The target is phosphoribosyl-ATP pyrophosphatase from Gammaproteobacteria, an enzyme of histidine biosynthesis. Its site is a mostly helical stretch that mixes nonpolar and charged side chains.

Target sequence: MKENKRSFIYDLETIINQRIAESDESSYTFQLISSGSGLMAKKLVEESAELAVASLEQPIKREELLWEAADLIYHLLVLMRANDISLDDISNELESRHHK

Starting minibinder, 80 residues: SPIEQAIKDVKDVMEGVQTAIRPFEKLRKKSTKQLKENLEETNDKDLSAKNITAINVAIAAIAALQTLYAALQAILRALQ

Predicted structure:
């Protein structure tokens, strides 16, 4: 069995799970999930547009592009965890597509 | 209620679609200005091509989002 050397994105997944379990009404993560599927979908639409625009601006500002990408990944993770889908599940799906 | 939740979800997505239009409008305006300035000064062909791409993508994105917003609005009226 390989030693698990994980990037922060797996730590972020753990943090999100903790926020769901704690049900802390002051937590932005919990507020997103408790408000329902519409709010999480709304945030994905908004953040996807911000990232797309950042990629088309001239000059491309690396800091802005990175910020929007991280923001989109965060909201994607919140949506996935709210539906009990893990990073491992996503990774397995992508791996399956690669071998076909 | 399930219907009340569906109405709220549609309204939330409509708001997201409408909000998503604004960064594309800003991109279109900024890229148009950059194209004009570039043509007047350095006439960098590669930069002009990128500006044109951004303008056209922004125009298409705005049109698609406006169409989606109108469709969602019709669905919302049907639910209410």
């Amino acid at each position: 069995m390989k030693e698990n050397k994980r990037s922060f994105i797996y730590d972020l997944e753990t943090i999100i799970n903790q926020r769901i379990a704690e049900s802390d009404e002051s937590s932005y993560t919990f507020q997103l999930i408790s408000s329902g599927s519409g709010l999480m979908a709304k945030k994905l639409v908004e953040e996807s547009a911000e990232l797309a625009v950042a990629s088309l601006e001239q000059p491309i500002k690396r800091e802005e592009l990175l910020w929007e990408a991280a923001d989109l990944i965060y909201h994607l993770l919140v949506l996935m965890r709210a539906n009990d889908i893990s990073l491992d599940d996503i990774s397995n799906e992508l791996e399956s597509r690669h071998h076909k | 209620s399930p219907i009340e939740q569906a109405i709220k979800d549609v309204k939330d997505v409509m708001e997201g679609v409408q909000t998503a239009i604004r960064p594309f409008e800003k991109l279109r305006k900024k890229s148009t200005k950059q194209l004009k300035e570039n043509l007047e000064e350095t006439n960098d062909k590669d930069l002009s091509a990128k500006n044109i791409t951004a303008i056209n993508v922004a125009i298409a994105a705005i049109a698609a989002l406006q169409t989606l917003y109108a469709a969602l609005q019709a669905i919302l009226r049907a639910l209410q």

The site runs from target Ser35 to Gln58, and the binder meets it with two helices. All structures and binding effects described here are computed predictions, not experimental findings. Each mutant is made from and compared with the baseline, the best design so far.

Is predicted binding lower or higher after Asn51→Leu?

Result: Higher. In the binder's second helix, Asn51 only grazes target Gln58, whereas leucine packs against it, probably offering a better surface for the glutamine's carbon stem. Leu51 joins the baseline.

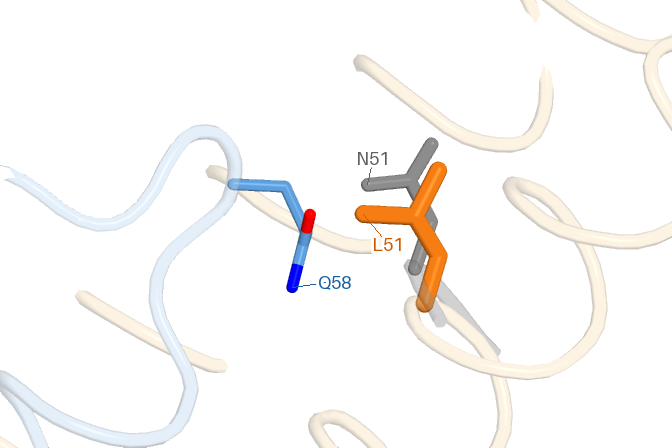
Asn51→Leu beside target Gln58, with the old side chain gray, the new one orange and the target blue. Each close-up shows one of several predicted models, with close polar atoms joined by dashes; only those that persist from model to model count as bonds in the text.

Give a verdict on Ala20→Tyr: tighter, looser or the same?

Result: Far looser, by prediction. Ala20, in the first helix, lightly touches target Val45 and Ala49. With tyrosine the binder cannot be placed reliably, which suggests there is too little room for a ring. Ala20 stays.

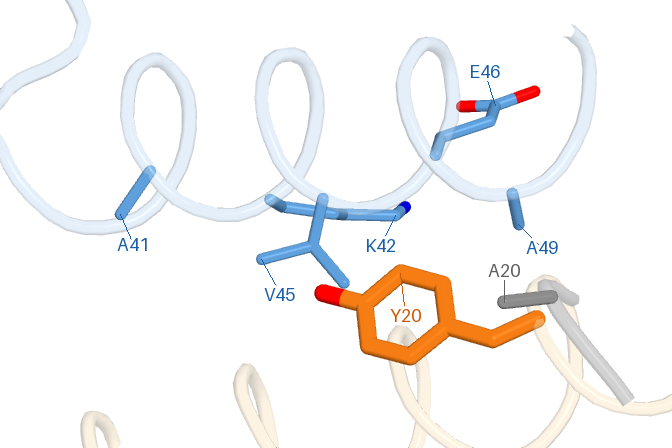
Ala20→Tyr with target Ala41, Lys42, Val45, Glu46 and Ala49.

Do Asn38→Asp, Glu41→Lys and Ile75→Glu together reduce the binder's hold?

Result: No, the predicted hold is about the same. Positions 38 and 41 in the first helix and 75 in the second make no lasting target contact before or after these charge changes. None is kept.

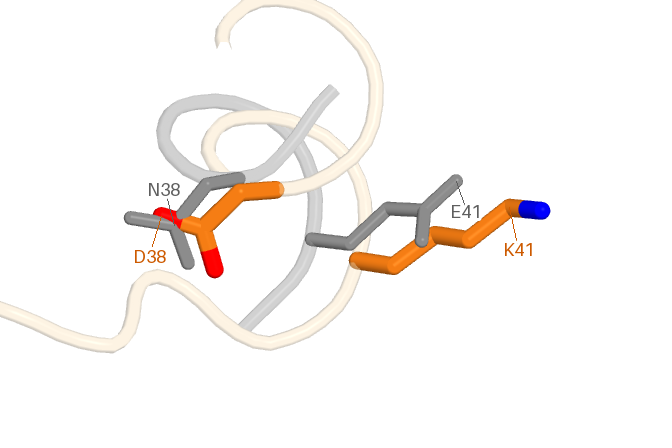
Asn38→Asp and Glu41→Lys, with no target residue near enough to draw.

How would Thr19→Tyr change engagement with the target?

Result: It leaves modelled engagement essentially unchanged. Thr19, in the first helix, rests against target Glu46. Tyrosine keeps that contact and adds packing and a hydrogen bond with target Glu50, a gain perhaps offset by displacing water from the carboxylate. Thr19 stays.

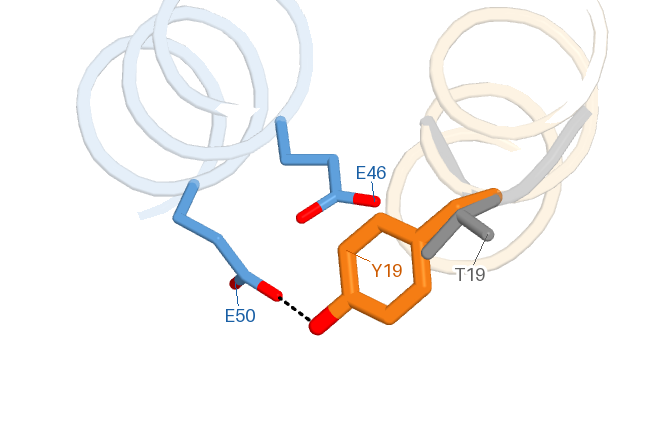
Thr19→Tyr with target Glu46 and Glu50.

Is predicted binding lower or higher after Gln5→Met?

Result: Neither; essentially the same. Early in the first helix, Gln5 only brushes target Ser35 and Gly36, and methionine makes no persistent contact, so little seems to be lost. Gln5 stays.

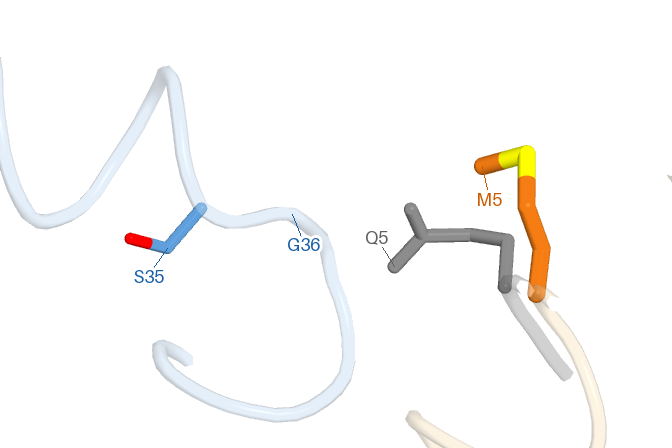
Gln5→Met with target Ser35 and Gly36.

What is the verdict on Pro23→Leu: tighter, looser or the same?

Result: Far tighter, by prediction. Proline lies against target Glu50 and Val53, while leucine covers Ala49 and Glu50. Binder Asp12 also gains packing with target Lys42, and binder Thr19 a hydrogen bond to target Glu46. Leucine probably suits the nonpolar patch at Ala49, and removing proline may let the first helix form more regularly. Leu23 joins the baseline.

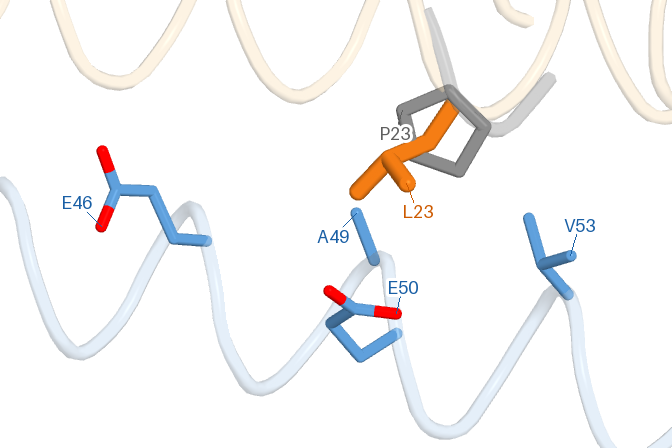
Pro23→Leu with target Glu46, Ala49, Glu50 and Val53.

Does Leu65→Asn reduce the binder's hold?

Result: Yes, the predicted hold is reduced. Neither residue at this second-helix position contacts the target steadily, and new packing of binder Phe24 against target Ala52 does not explain the loss. Asparagine, polar and a poor helix former, may unsettle the binder's fold. Leu65 stays.

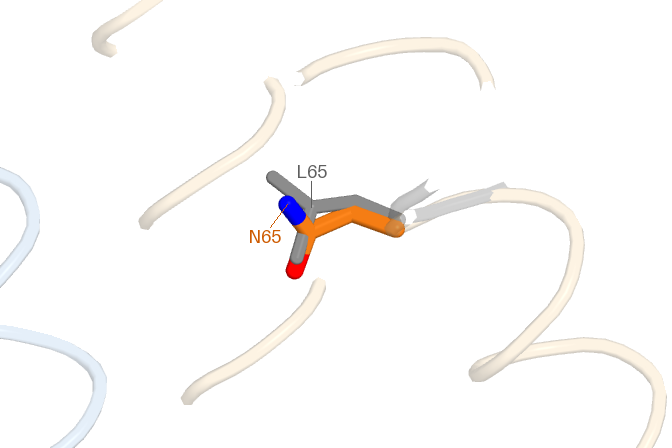
Leu65→Asn, with no target residue near enough to draw.

How would Leu23→Arg change engagement?

Result: It weakens modelled engagement. Arginine forms salt bridges with target Glu50 and Glu57 and lies against Glu50 and Val53, but gives up Ala49. Binder Phe24 picks up target Ala52. Charge pairing apparently cannot replace leucine's nonpolar fit, and Leu23 stays.

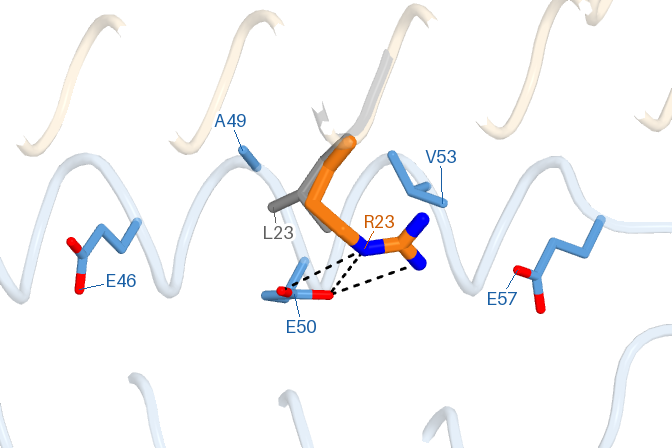
Leu23→Arg with target Glu46, Ala49, Glu50, Val53 and Glu57.

Is predicted binding lower or higher after Glu15→Tyr, Leu23→Phe and Leu27→Tyr?

Result: Far lower. In the baseline's first helix, Glu15 forms a salt bridge with target Lys42, Leu23 covers target Ala49 and Glu50, and Leu27 meets target Val53, Leu56 and Glu57. The mutant has no dependable bound arrangement. Three rings may crowd this face, but no single substitution can be blamed. None is kept.

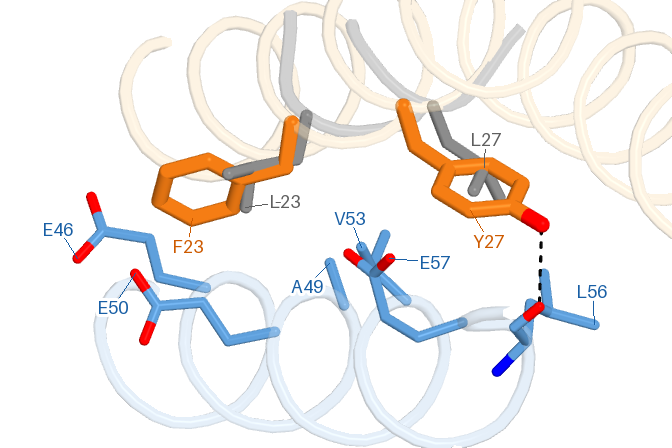
Leu27→Tyr and Leu23→Phe with target Ala49, Glu50, Val53, Leu56 and Glu57.

Give a verdict on Glu41→Lys, Gln66→Lys and Leu68→Trp: tighter, looser or the same?

Result: Predicted to be tighter. In the second helix, tryptophan reaches target Val45, where Leu68 had no stable contact. Positions 41 and 66 make none before or after. Covering valine with a broad nonpolar ring is a plausible cause, though the lysines could also help. All three join the baseline.

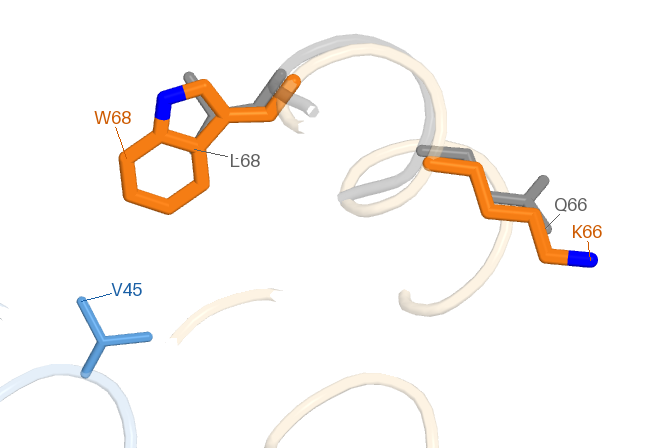
Leu68→Trp and Gln66→Lys with target Val45.

Do Glu15→His, Gly16→Lys and Gln34→Val reduce the binder's hold?

Result: Yes, the predicted hold is greatly reduced. In the baseline's first helix, Glu15 pairs with target Lys42, Gly16 skims target Lys42, Val45 and Glu46, and Gln34 hydrogen-bonds to the backbone of target Gln58. The mutant's placement is uncertain. Lost polar bonds and a long lysine in glycine's small space could each contribute. None is kept.

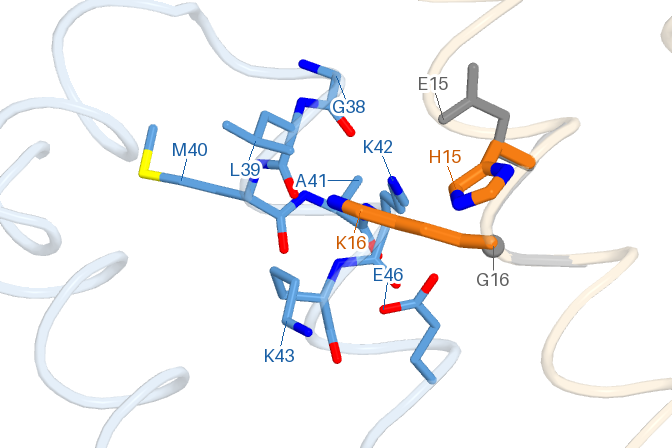
Gly16→Lys and Glu15→His laid onto the baseline's pose, with target Gly38 through Lys43 and Glu46.

How would Glu15→Tyr alone change engagement?

Result: It weakens computed engagement. Tyrosine still leans on target Lys42 but cannot form the salt bridge, and binder Asp12 loses its packing with that lysine. The negative charge appears to matter here, and Glu15 stays.

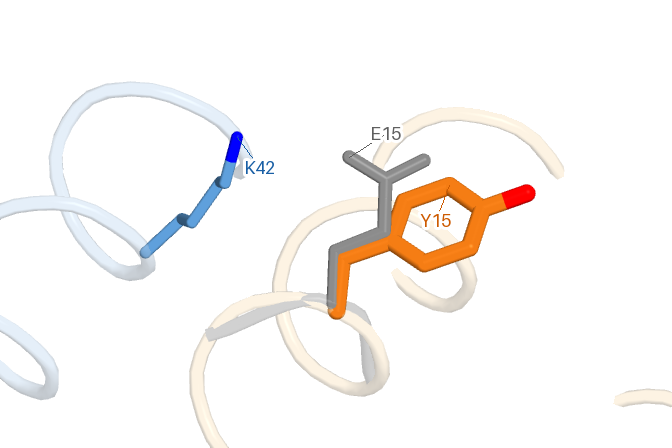
Glu15→Tyr with target Lys42.

Is predicted binding lower or higher after Thr19→Tyr on the present baseline?

Result: Neither; about the same. Tyrosine still lies against target Glu46, but trades threonine's hydrogen bond there for packing and a hydrogen bond with Glu50. Binder Phe24 loses its packing with target Ala49. The changes seem to balance, and Thr19 stays.

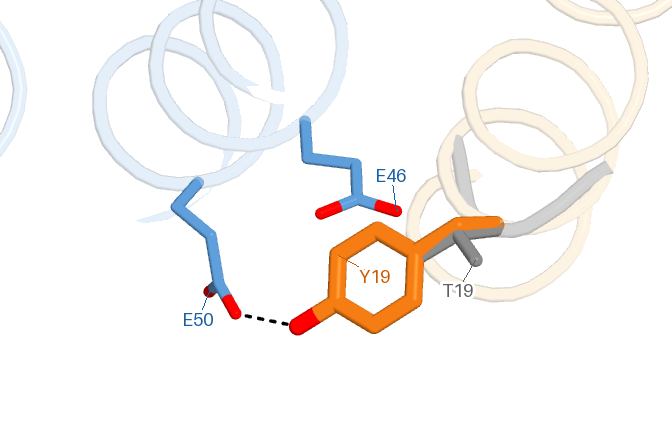
Thr19→Tyr with target Glu46 and Glu50.

What is the verdict on Ala54→Val: tighter, looser or the same?

Result: About the same, by prediction. Either residue, in the second helix, sits against target Leu56. Binder Asp12 gains a hydrogen bond to the backbone of target Leu39, and binder Lys30 a salt bridge with target Glu57. In exchange, binder Gln5 loses the hydrogen bond it now makes to the backbone of target Ser35, and binder Asp12 and Leu47 lose packing with target Lys42 and Gln58, respectively. Ala54 stays.

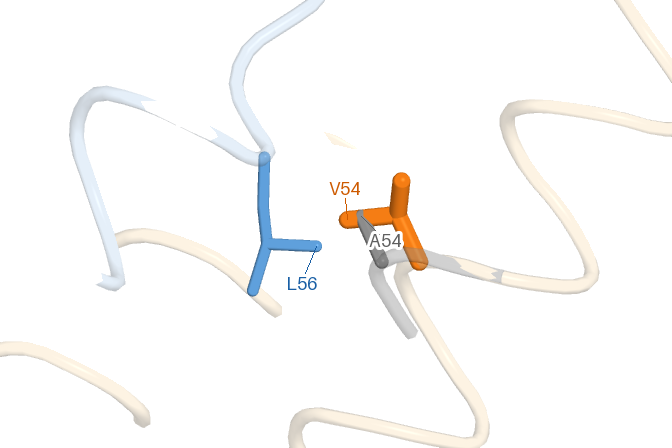
Ala54→Val with target Leu56.

Do Asp9→Ser, Leu23→Ile and Trp68→Met reduce the binder's hold?

Result: Yes, the expected hold is reduced. Asp9, in the first helix, packs against target Gly38 and hydrogen-bonds to its backbone, while serine only grazes Ser37 and Gly38. Isoleucine keeps target Ala49 and Glu50 and adds Val53, but methionine loses Val45. Hydrogen bonds from binder Gln5 and Thr19 also disappear. The losses plausibly add up, though their shares are unknown. None is kept.

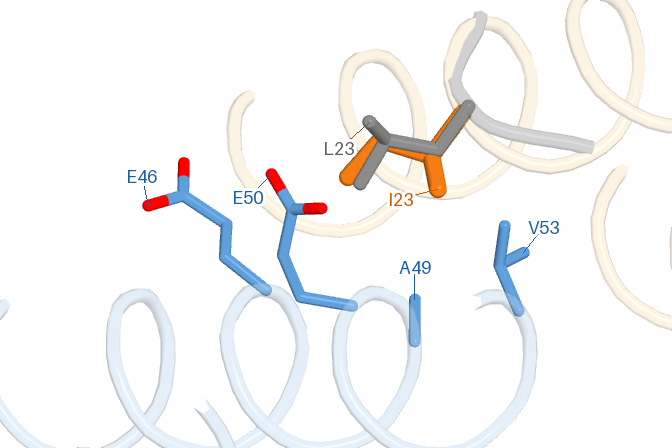
Leu23→Ile with target Glu46, Ala49, Glu50 and Val53.

How would Leu23→Met change engagement?

Result: It weakens predicted engagement. Methionine keeps target Glu50 but misses Ala49, and binder Asp12 loses its packing with target Lys42. Nonpolar character alone seems insufficient, and a branched shape may fit better. Leu23 stays.

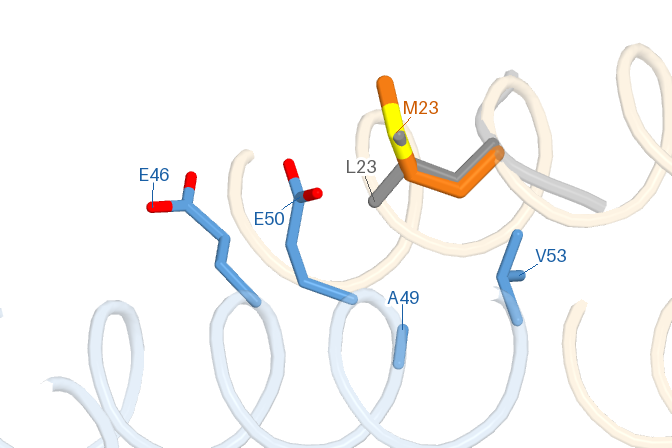
Leu23→Met with target Glu46, Ala49, Glu50 and Val53.

Is predicted binding lower or higher after Leu23→Ile alone?

Result: Neither; essentially the same. Isoleucine retains target Ala49 and Glu50 and adds Val53. Binder Asp12 again loses target Lys42, so methionine's setback more likely reflects the missing Ala49 contact. This also points to Asp9→Ser, Trp68→Met or both as the cost in the earlier triple mutant. Leu23 stays.

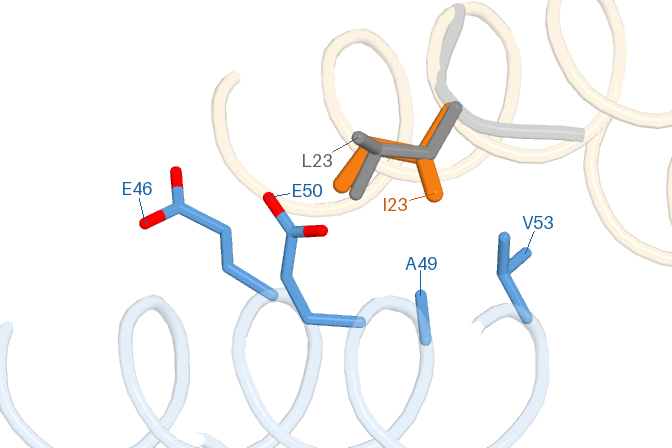
Leu23→Ile with target Glu46, Ala49, Glu50 and Val53.

Give a verdict on Val57→Tyr: tighter, looser or the same?

Result: Predicted to be looser. Both side chains meet target Leu56 from the second helix, and binder Phe24 gains target Ala52, so the contacts do not explain the decline. The larger ring may fit awkwardly. Val57 stays.

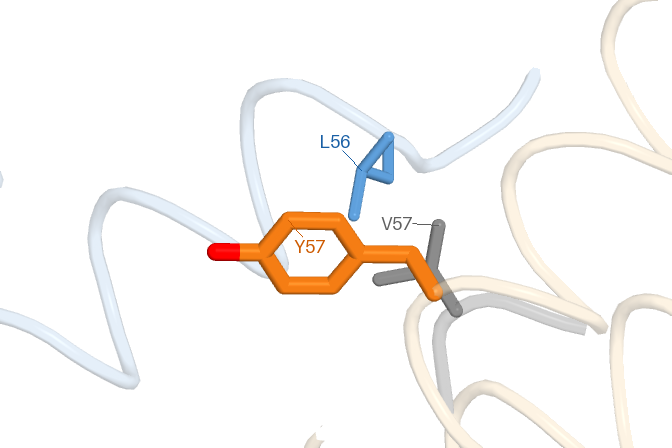
Val57→Tyr with target Leu56.

Do Gln5→His, Asp9→Tyr and Glu15→Tyr reduce the binder's hold?

Result: Yes, the predicted hold is greatly reduced. His5 loses the hydrogen bond to the backbone of target Ser35. Tyr9 lies on target Ser37 and Gly38 without aspartate's hydrogen bond, and Tyr15 touches target Lys42 without a salt bridge. Glu15→Tyr alone costs less, suggesting that one or both of the others add harm. None is kept.

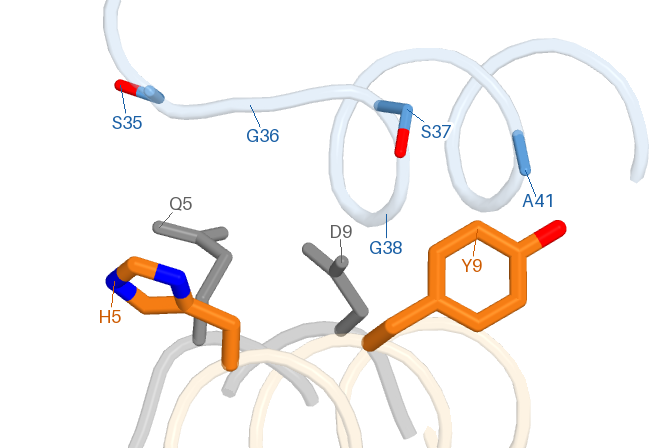
Asp9→Tyr and Gln5→His with target Ser35, Gly36, Ser37, Gly38 and Ala41.

The best design carries Pro23→Leu, Glu41→Lys, Asn51→Leu, Gln66→Lys and Leu68→Trp. It is predicted to bind far better than the start, and its interface is modelled with confidence.

Final sequence: SPIEQAIKDVKDVMEGVQTAIRLFEKLRKKSTKQLKENLEKTNDKDLSAKLITAINVAIAAIAALKTWYAALQAILRALQ

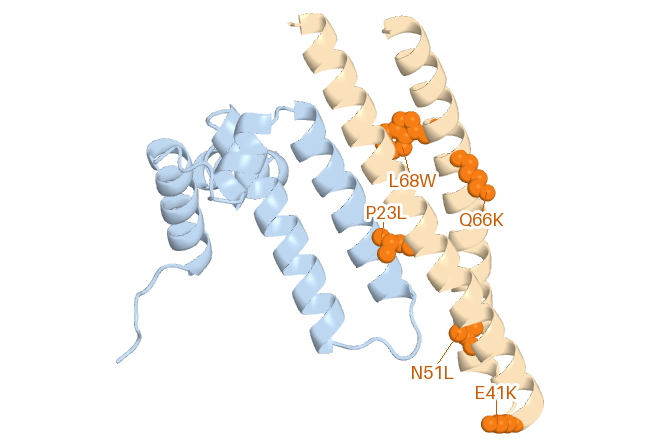
The final complex, with the target pale blue, the binder pale orange and side chains that differ from the start as orange spheres.

Against this target, the predictions favor well-fitted nonpolar side chains along the strip formed by its Val45, Ala49, Val53 and Leu56. The clearest preference is at binder position 23, for leucine or isoleucine reaching target Ala49. Binder Phe24, Leu27, Ala54 and Val57 continue the cover toward target Leu56, and leucine is preferred to asparagine at binder position 51, beside target Gln58. Binder Trp68 over target Val45 looks useful, although its effect is never isolated.

The predictions also favor keeping the polar contacts, most clearly binder Glu15 opposite target Lys42. Binder Gln5, Lys8, Asp9 and Gln34 supply hydrogen bonds to the target backbone, though their individual worth is unproven. Binder position 19 accepts threonine or tyrosine, and 54 accepts alanine or valine.

They disfavor tyrosine at binder positions 15, 20 and 57, proline, arginine or methionine at 23, and asparagine at 65, even though that position makes no steady contact with the target. Position 20, and possibly 16, appears best left small.